Designing a nanobody against a PilZ domain-containing protein

The target is a PilZ domain-containing protein from Acidobacteriota: MTMQSPANTRRWPRYPVNLPVSILLCDGPKEKHVSGLGIEISEGGMSLYAGIPLQPGDLTEIEFSQPHHARITAVVRNRTGYWFGLEFISRLLS

The starting nanobody, numbered sequentially along its chain: QVQLVESGGGLVQAGGSLRLSCAASGSISSIAIMGWYRQAPGKERELVAAILILFGLKYYADSVKGRFTISRDNAKNTVYLQMNSLKPEDTAVYYCAARDLPERYDYWGQGTQVTVSS

Computed backbone of the complex, before any changes:
């Protein structure tokens, strides 16, 4: 058995990372920041560990400070304990 | 809609160098990743190098590591593939490719021929 199936081979790579992230939570009128650690990233998503109360289907914003400051909106797709799988989405036109 | 235009291919002797360029236009702010695929006659298209735009993370196929370098010029929306120490087995049509968000659609250039003679 091969390590990959031709029918399910990704076209674009996944990157193992150790990427500090900030997860923005709205707590009433104030933004609350919770630290997390990204462990895998791709063009369309990431997985991370964090102590956050989000569930599959919830939207969140992930903030990165390296290589430069950036924000991206994501939807939670999977959760197992402190592990989260996120799918990136683009912002709506402003 | 994203349009990709490659340039820089040609005929080169083994051991030589070429630099491929891929200029992107259109809805380029939606591009999440750009890279280069190649296809030799009778073979499947393979990913050679890629750059994850937001993070600058780079990927190289094992067969080209240490010889090829991908880079990006944000001001020109252009991605480059510097190919050094070229071998006859690098002979192929090279395609620029990109994937956007949120549609997750792959865009392709028309390809540029690279021929490496011994």
């Amino acid at each position: 058995m091969t390590m990959q199936s031709p029918a399910n081979t990704r076209r674009w790579p996944r990157y193992p990372v150790n990427l500090p992230v900030s997860i923005l939570l709205c707590d009433g009128p104030k933004e609350k920041h919770v630290s997390g650690l990204g462990i895998e990233i791709s063009e369309g998503g990431m997985s991370l560990y964090a102590g956050i109360p989000l569930q599959p289907g919830d939207l969140t914003e992930i903030e990165f400070s390296q290589p430069h400051h950036a924000r991206i909106t994501a939807v939670v797709r999977n959760r197992t304990g402190y592990w989260f799988g996120l799918e990136f989405i683009s912002r709506l036109l402003s | 809609q994203v349009q990709l235009v490659e340039s820089g291919g040609g005929l080169v002797q083994a051991g030589g160098s070429l630099r491929l360029s891929c200029a992107a236009s259109g809805s380029i702010s939606s591009i999440a990743i750009m890279g280069w695929y190649r296809q030799a006659p009778g073979k499947e298209r393979e990913l050679v190098a890629a750059i994850l735009i937001l993070f600058g993370l780079k990927y190289y196929a094992d067969s080209v590591k240490g010889r090829f370098t991908i880079s990006r010029d944000n001001a020109k929306n252009t991605v480059y593939l510097q190919m050094n120490s070229l071998k006859p087995e690098d002979t192929a049509v090279y395609y620029c490719a990109a994937r956007d968000l949120p549609e997750r659609y792959d865009y392709w250039g028309q390809g540029t021929q690279v021929t490496v003679s011994s």

All structures and binding effects here are computed, not measured.

The first trial mutates the nanobody's Phe55 to Leu, Tyr59 to Pro and Arg99 to Ile. Predicted affinity drops sharply, and the model cannot place the variant reliably. In the starting design, Phe55 of CDR2 rests against the target's hydrophobic Leu19, Ile41 and Phe64. Framework-adjacent Tyr59 lies against the target's Pro13 and Tyr15, and Arg99 of CDR3 forms a salt bridge with its Glu43. Losing either ring or the charge could be costly.

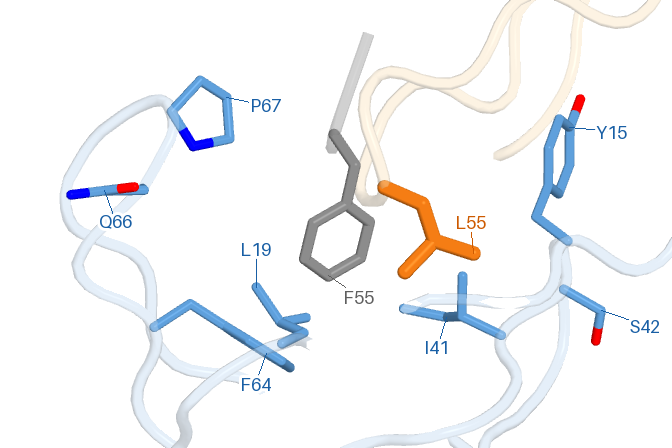
Phe55 to Leu, overlaid on the earlier pose near the target's Leu19, Ile41 and Phe64, with the old side chain gray, the new one orange and target residues blue. Dashes in these pictures mark polar contacts in a single prediction; the text counts only contacts that most of the models share.

With Met34 to Glu in CDR1 and Lys58 to Thr in CDR2, the mutant is expected to bind less avidly than the best design so far, still the starting one. Before and after, these positions only graze the target's Trp12 and Tyr15, respectively, so their contacts explain little. Position 34 usually faces a nanobody's core, where a charge may be disruptive.

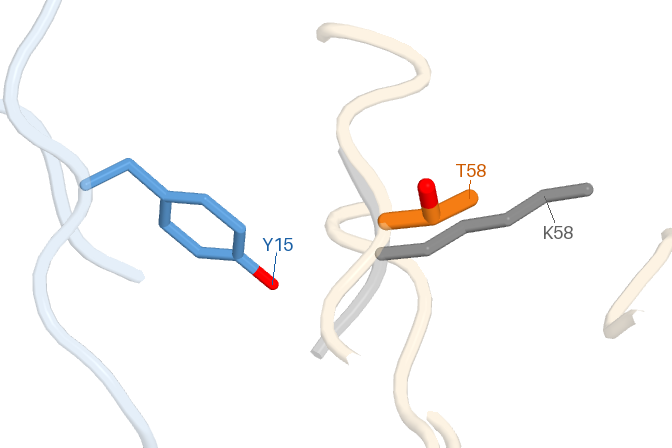
Lys58 to Thr beside the target's Tyr15.

Next come Ile33 to Phe and Gly35 to Ala, both in CDR1. Modelled affinity is greatly diminished, with no dependable pose. Ile33 had touched the target's Trp12, Pro13 and Glu43, while Gly35 just reached Trp12. Both mutations add bulk, which may crowd that tryptophan.

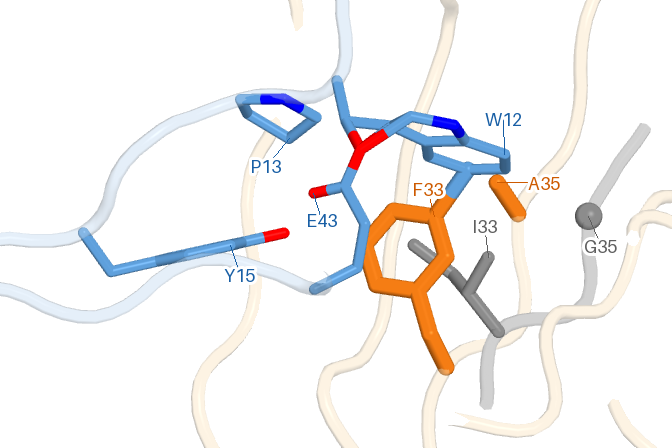
Ile33 to Phe and Gly35 to Ala near the target's Trp12, Pro13 and Glu43.

After Lys58 to Trp, Tyr59 to His and Asp106 to Gln, predicted binding is much weaker and the pose uncertain. Asp106 in CDR3 had formed a salt bridge with the target's Arg11 and a hydrogen bond to its Trp12. Neutral glutamine cannot keep the bridge, though the two CDR2 mutations may also contribute.

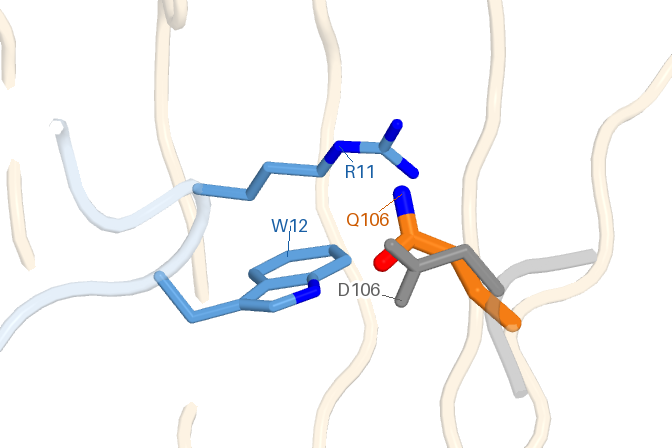
Asp106 to Gln, overlaid on the earlier pose by the target's Arg11 and Trp12.

With Phe55 to Pro and Leu57 to Ser, the nanobody is predicted to bind far more loosely, and no clear complex emerges. Phe55 had covered the target's hydrophobic patch and Leu57 its Tyr15. Both replacements offer less nonpolar surface, and proline may also distort CDR2.

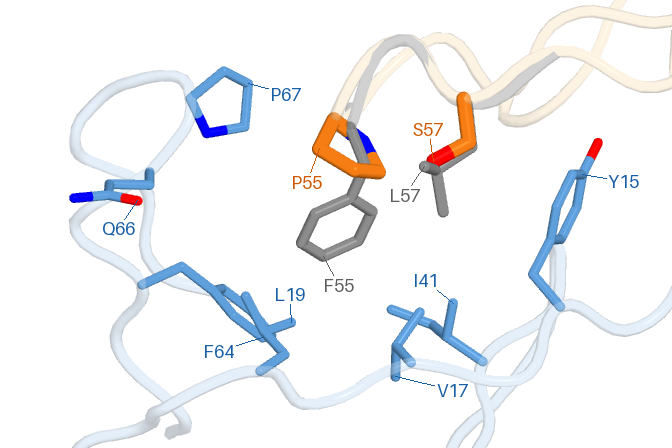
Phe55 to Pro and Leu57 to Ser, overlaid on the earlier pose near the target's Tyr15, Leu19, Ile41 and Phe64.

Predicted affinity for the variant with Ile33 to Arg, Leu57 to Phe and Leu101 to Tyr goes down steeply, and its placement is unreliable. Leu101 in CDR3 had only brushed the target around Phe88. All three side chains grow, and a long, charged arginine may fit poorly where Ile33 met the target's Trp12 and Pro13.

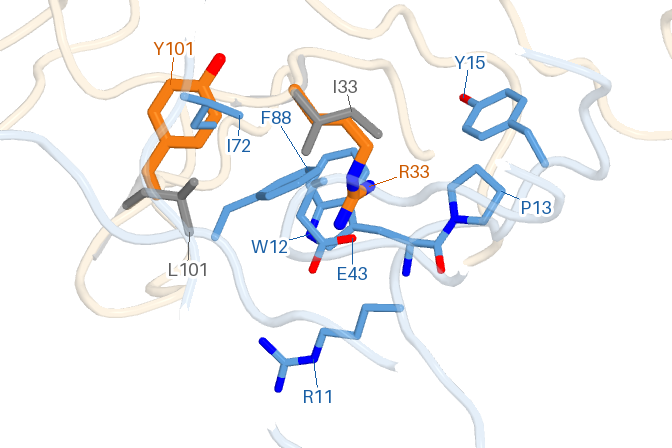
Leu101 to Tyr and Ile33 to Arg, overlaid on the earlier pose near the target's Trp12, Glu43 and Phe88.

The mutant carrying Phe55 to Lys and Leu101 to Met is expected to bind much less avidly, with no settled pose. Leu101 made little contact, so the likelier cause is a charge where Phe55 met the target's Leu19, Ile41 and Phe64.

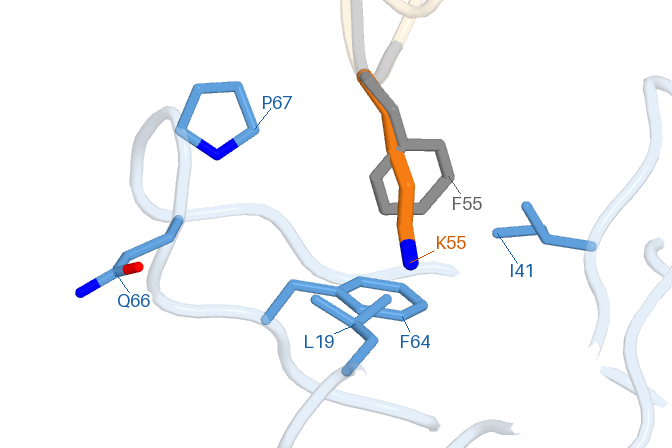
Phe55 to Lys, overlaid on the earlier pose by the target's Leu19, Ile41 and Phe64.

The next trial combines Leu57 to Thr, Tyr59 to His and Asp106 to Tyr. Computed affinity is heavily reduced, and the model finds no convincing fit. The first two mutations shrink side chains that lay against the target's Tyr15, and the third removes the charge paired with its Arg11. Their effects cannot be separated.

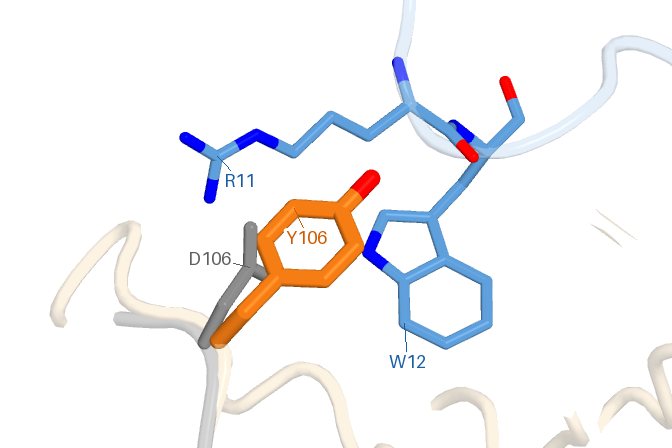
Asp106 to Tyr, overlaid on the earlier pose by the target's Arg11 and Trp12.

After Ile33 to Leu and Leu52 to Phe, modelled binding is weaker. Leu33 trades the target's Pro13 for Tyr15. In CDR2, Phe52 keeps the target's Tyr15 and Ser42 and reaches Ile41, but loses Glu43. The nanobody's Tyr37 also slips off the target's Trp12, so the new shapes may shift the fit.

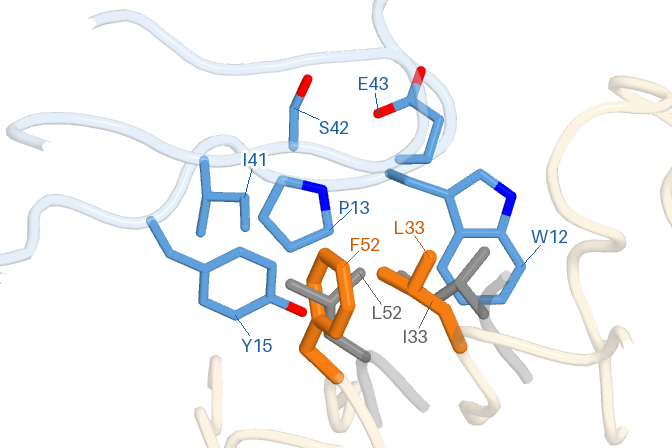
Leu52 to Phe and Ile33 to Leu among the target's Trp12, Tyr15, Ile41 and Glu43.

With Leu52 to Asp and Asp106 to Asn, the design is predicted to hold the target far more loosely, in no well-defined position. Asp52 would put a negative charge where leucine touched the target's Glu43, inviting repulsion. Asn106 keeps roughly the shape of aspartate but cannot form a salt bridge with the target's Arg11.

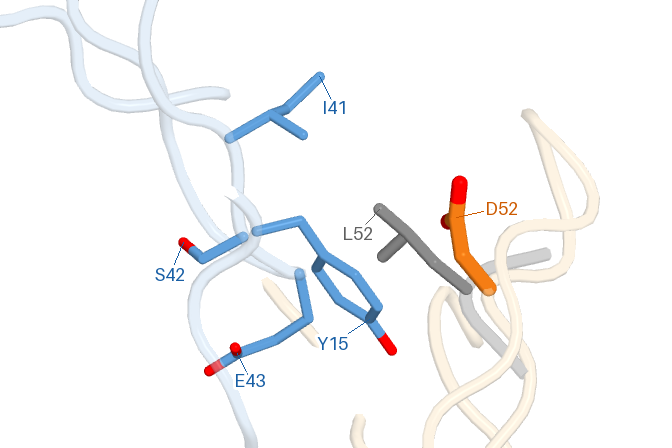
Leu52 to Asp, overlaid on the earlier pose near the target's Tyr15, Ser42 and Glu43.

Predicted affinity for the variant with Ile33 to Arg and Ala97 to Ile falls a long way, leaving its pose unresolved. Ile33 and Ala97, the latter at the base of CDR3, both touched the target's Trp12. Larger residues may leave that ring too little room.

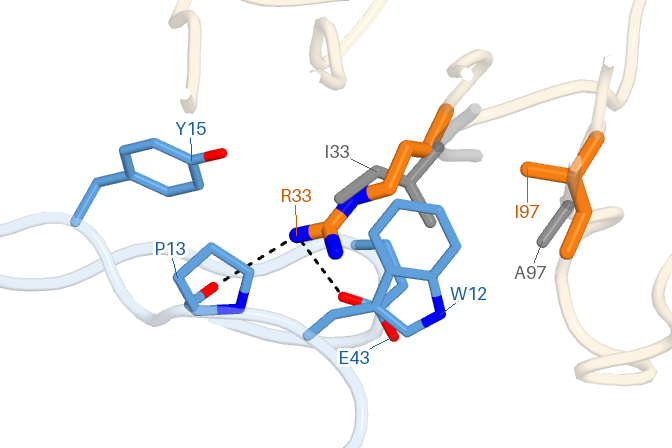
Ile33 to Arg and Ala97 to Ile near the target's Trp12 and Glu43.

The mutant with Ala32 to Ser and Ile33 to Ala, both in CDR1, is expected to bind far less avidly. Ser32 swaps alanine's packing against the target's Glu43 for a hydrogen bond to its backbone. Ala33 keeps the target's Trp12 but lets go of Pro13 and Glu43. The new bond may not repay the packing this pair gives up.

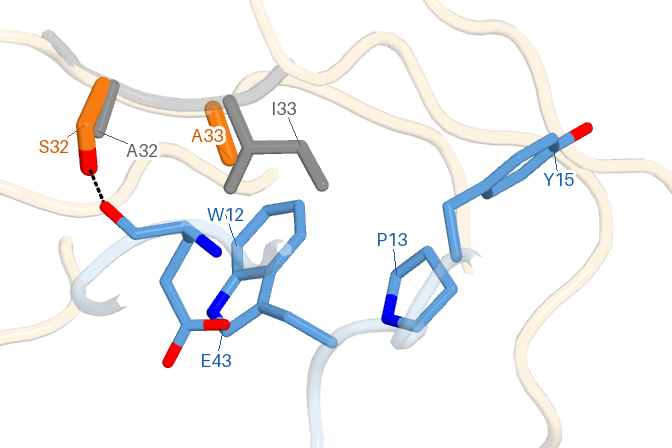
Ile33 to Ala and Ala32 to Ser by the target's Trp12, Pro13 and Glu43.

Then come Ala32 to Ile and Gly56 to Glu. Modelled affinity improves, and this becomes the best design so far. Ile32 keeps the target's Glu43 and extends to Arg91. In CDR2, where glycine had no steady contact, Glu56 leans on the target's Pro67 and hydrogen-bonds to His68. Both mutations widen the interface, so either could be responsible.

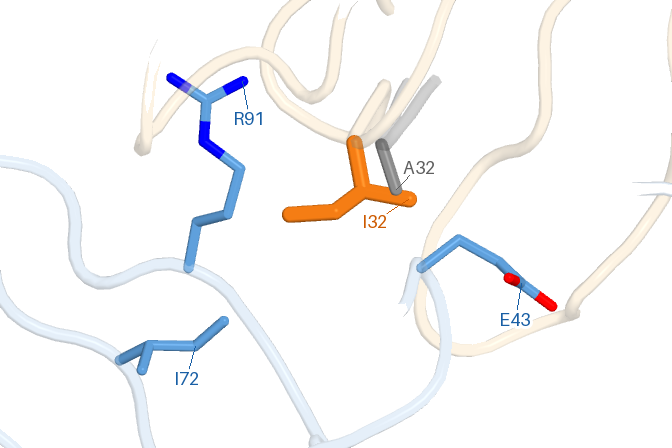
Ala32 to Ile near the target's Glu43, Ile72 and Arg91.

After Ile33 to Ala, Pro102 to Val and Arg104 to Lys, predicted binding is stronger, and all three are carried forward. Ala33 keeps the target's Trp12 and drops Glu43. In CDR3, Val102 skims the target's Ile89 as proline did, while Lys104 retains the salt bridge with Glu87 but lacks arginine's hydrogen bond to the Phe88 backbone. These contacts do not explain the gain. Ala33 also appeared in a much poorer variant alongside Ser32, so its value may depend on its neighbors.

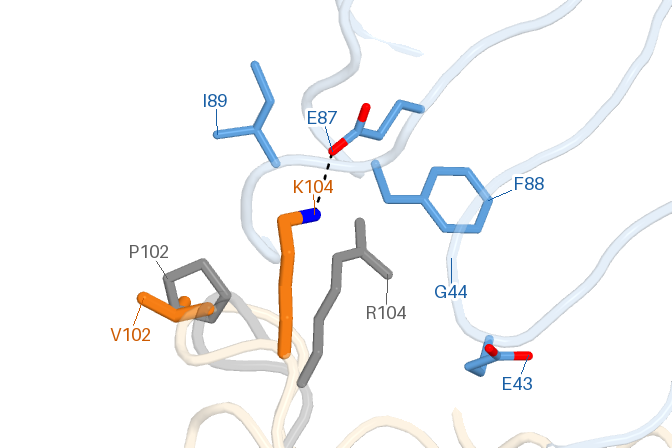
Arg104 to Lys and Pro102 to Val by the target's Glu87, Phe88 and Ile89.

With Leu52 to Gly and Asp106 to Pro, the nanobody is predicted to bind much more loosely, and its position becomes uncertain. Leu52 had spanned the target's Tyr15, Ile41, Ser42 and Glu43, and glycine would leave a gap there. Proline cannot reproduce Asp106's side-chain hydrogen bonding to the target's Trp12.

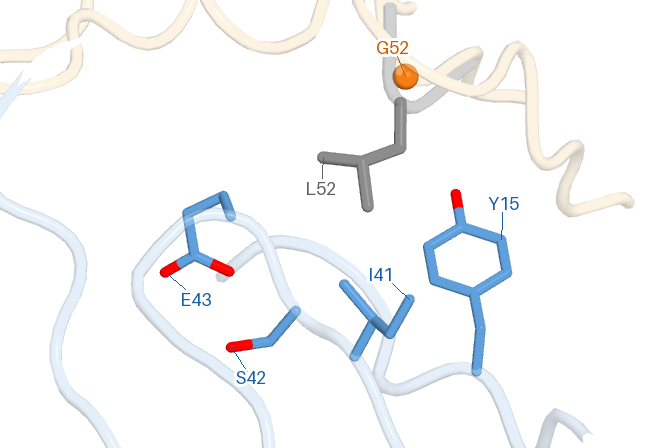
Leu52 to Gly, overlaid on the earlier pose by the target's Tyr15, Ile41, Ser42 and Glu43.

Predicted affinity for the variant with Ala33 to Ile and Leu52 to Ile goes down. Ile33 regains the target's Glu43, but Ile52 loses both Ile41 and Glu43. Isoleucine branches closer to the backbone than leucine and may fill this site less well, though the reversal at position 33 could matter too.

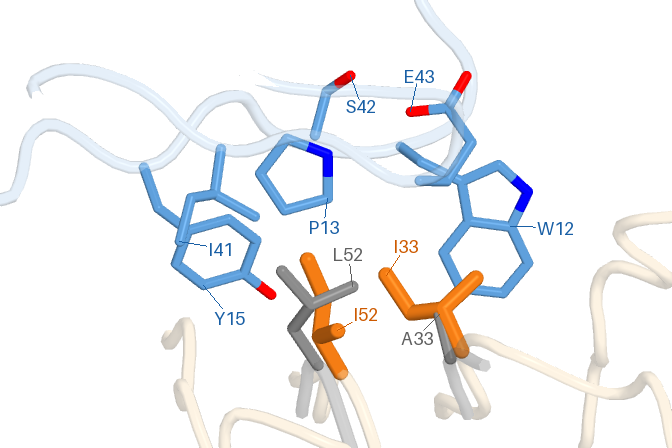
Leu52 to Ile and Ala33 to Ile near the target's Trp12, Tyr15, Ile41 and Glu43.

The mutant with Leu54 to Phe and Leu101 to Ile is expected to bind more avidly, and becomes the best design so far. In CDR2, Leu54 had touched the target's Ile72 and Arg91, whereas Phe54 lies against Pro67, His68, Ala70 and Leu92, a surface that plausibly suits a broad ring. Ile101 keeps the target's Phe88 and exchanges Ile89 and Ser90 for Arg91. The nanobody's Lys104 also gains a hydrogen bond to the target's Phe88 backbone. Neither mutation can be credited alone.

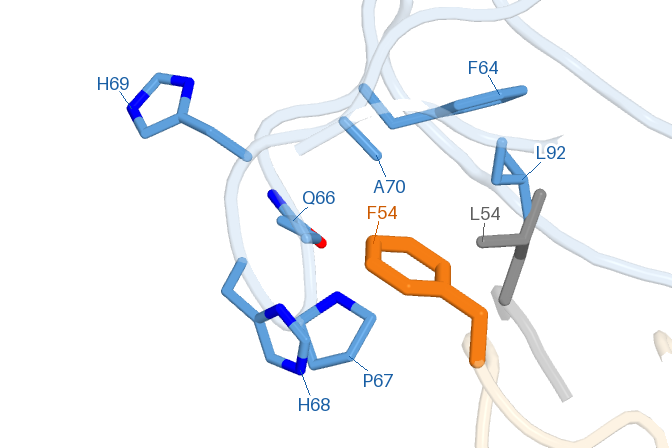
Leu54 to Phe by the target's Pro67, His68, Ala70 and Leu92.

Another trial pairs Phe55 to Tyr with Leu57 to Pro. Computed affinity is greatly diminished. Tyr55 keeps the target's Leu19 and meets Val17, but leaves Ile41 and Phe64, perhaps because its hydroxyl suits that oily patch poorly. Pro57 keeps the target's Tyr15 but loses Val17, and may bend the loop, since the nanobody's Phe54 also parts from the target's Pro67 and His68.

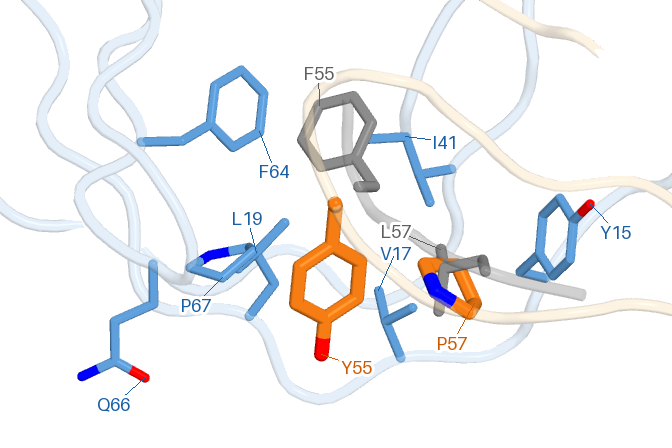
Phe55 to Tyr and Leu57 to Pro near the target's Val17, Leu19, Ile41 and Phe64.

The best design overall carries Ala32 to Ile, Ile33 to Ala, Leu54 to Phe, Gly56 to Glu, Leu101 to Ile, Pro102 to Val and Arg104 to Lys. It has a confidently modelled interface and is predicted to bind far better than the start: QVQLVESGGGLVQAGGSLRLSCAASGSISSIIAMGWYRQAPGKERELVAAILIFFELKYYADSVKGRFTISRDNAKNTVYLQMNSLKPEDTAVYYCAARDIVEKYDYWGQGTQVTVSS

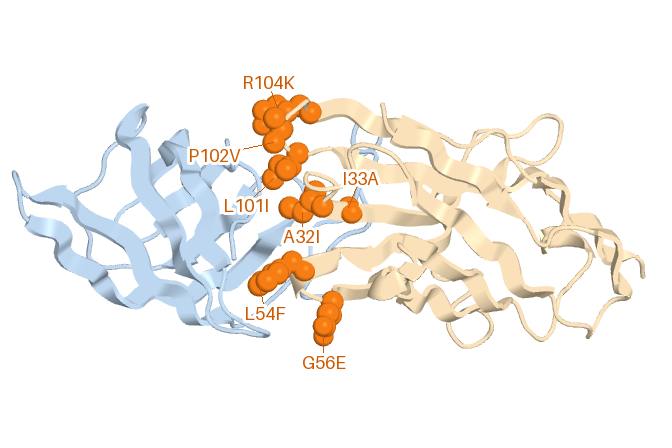
The final complex, with the target pale blue, the nanobody pale orange and side chains that differ from the start as orange spheres.

For this target, the predictions favor a largely hydrophobic CDR2: Phe55 against the target's Leu19, Ile41 and Phe64, Leu52 across its Tyr15 and Ile41 to Glu43, and Leu57 and Tyr59 flanking Tyr15. The binder's Phe54 and Glu56 extend this surface to the target's Pro67 loop, while its Ile32, Ile101 and Val102 reach the target's Arg91 and Leu92.

Around the target's Trp12, the favored design has small alanines at binder positions 33, 50 and 97, plus Arg99. It also pairs the binder's Asp106 with the target's Arg11, and a positive side chain at 104 with the target's Glu87. Because mutations always came in groups, the cautions are inferences: avoid crowding the target's Trp12, replacing the binder's Leu52, Phe55 or Asp106, or putting prolines or charges in place of CDR2's hydrophobic contacts.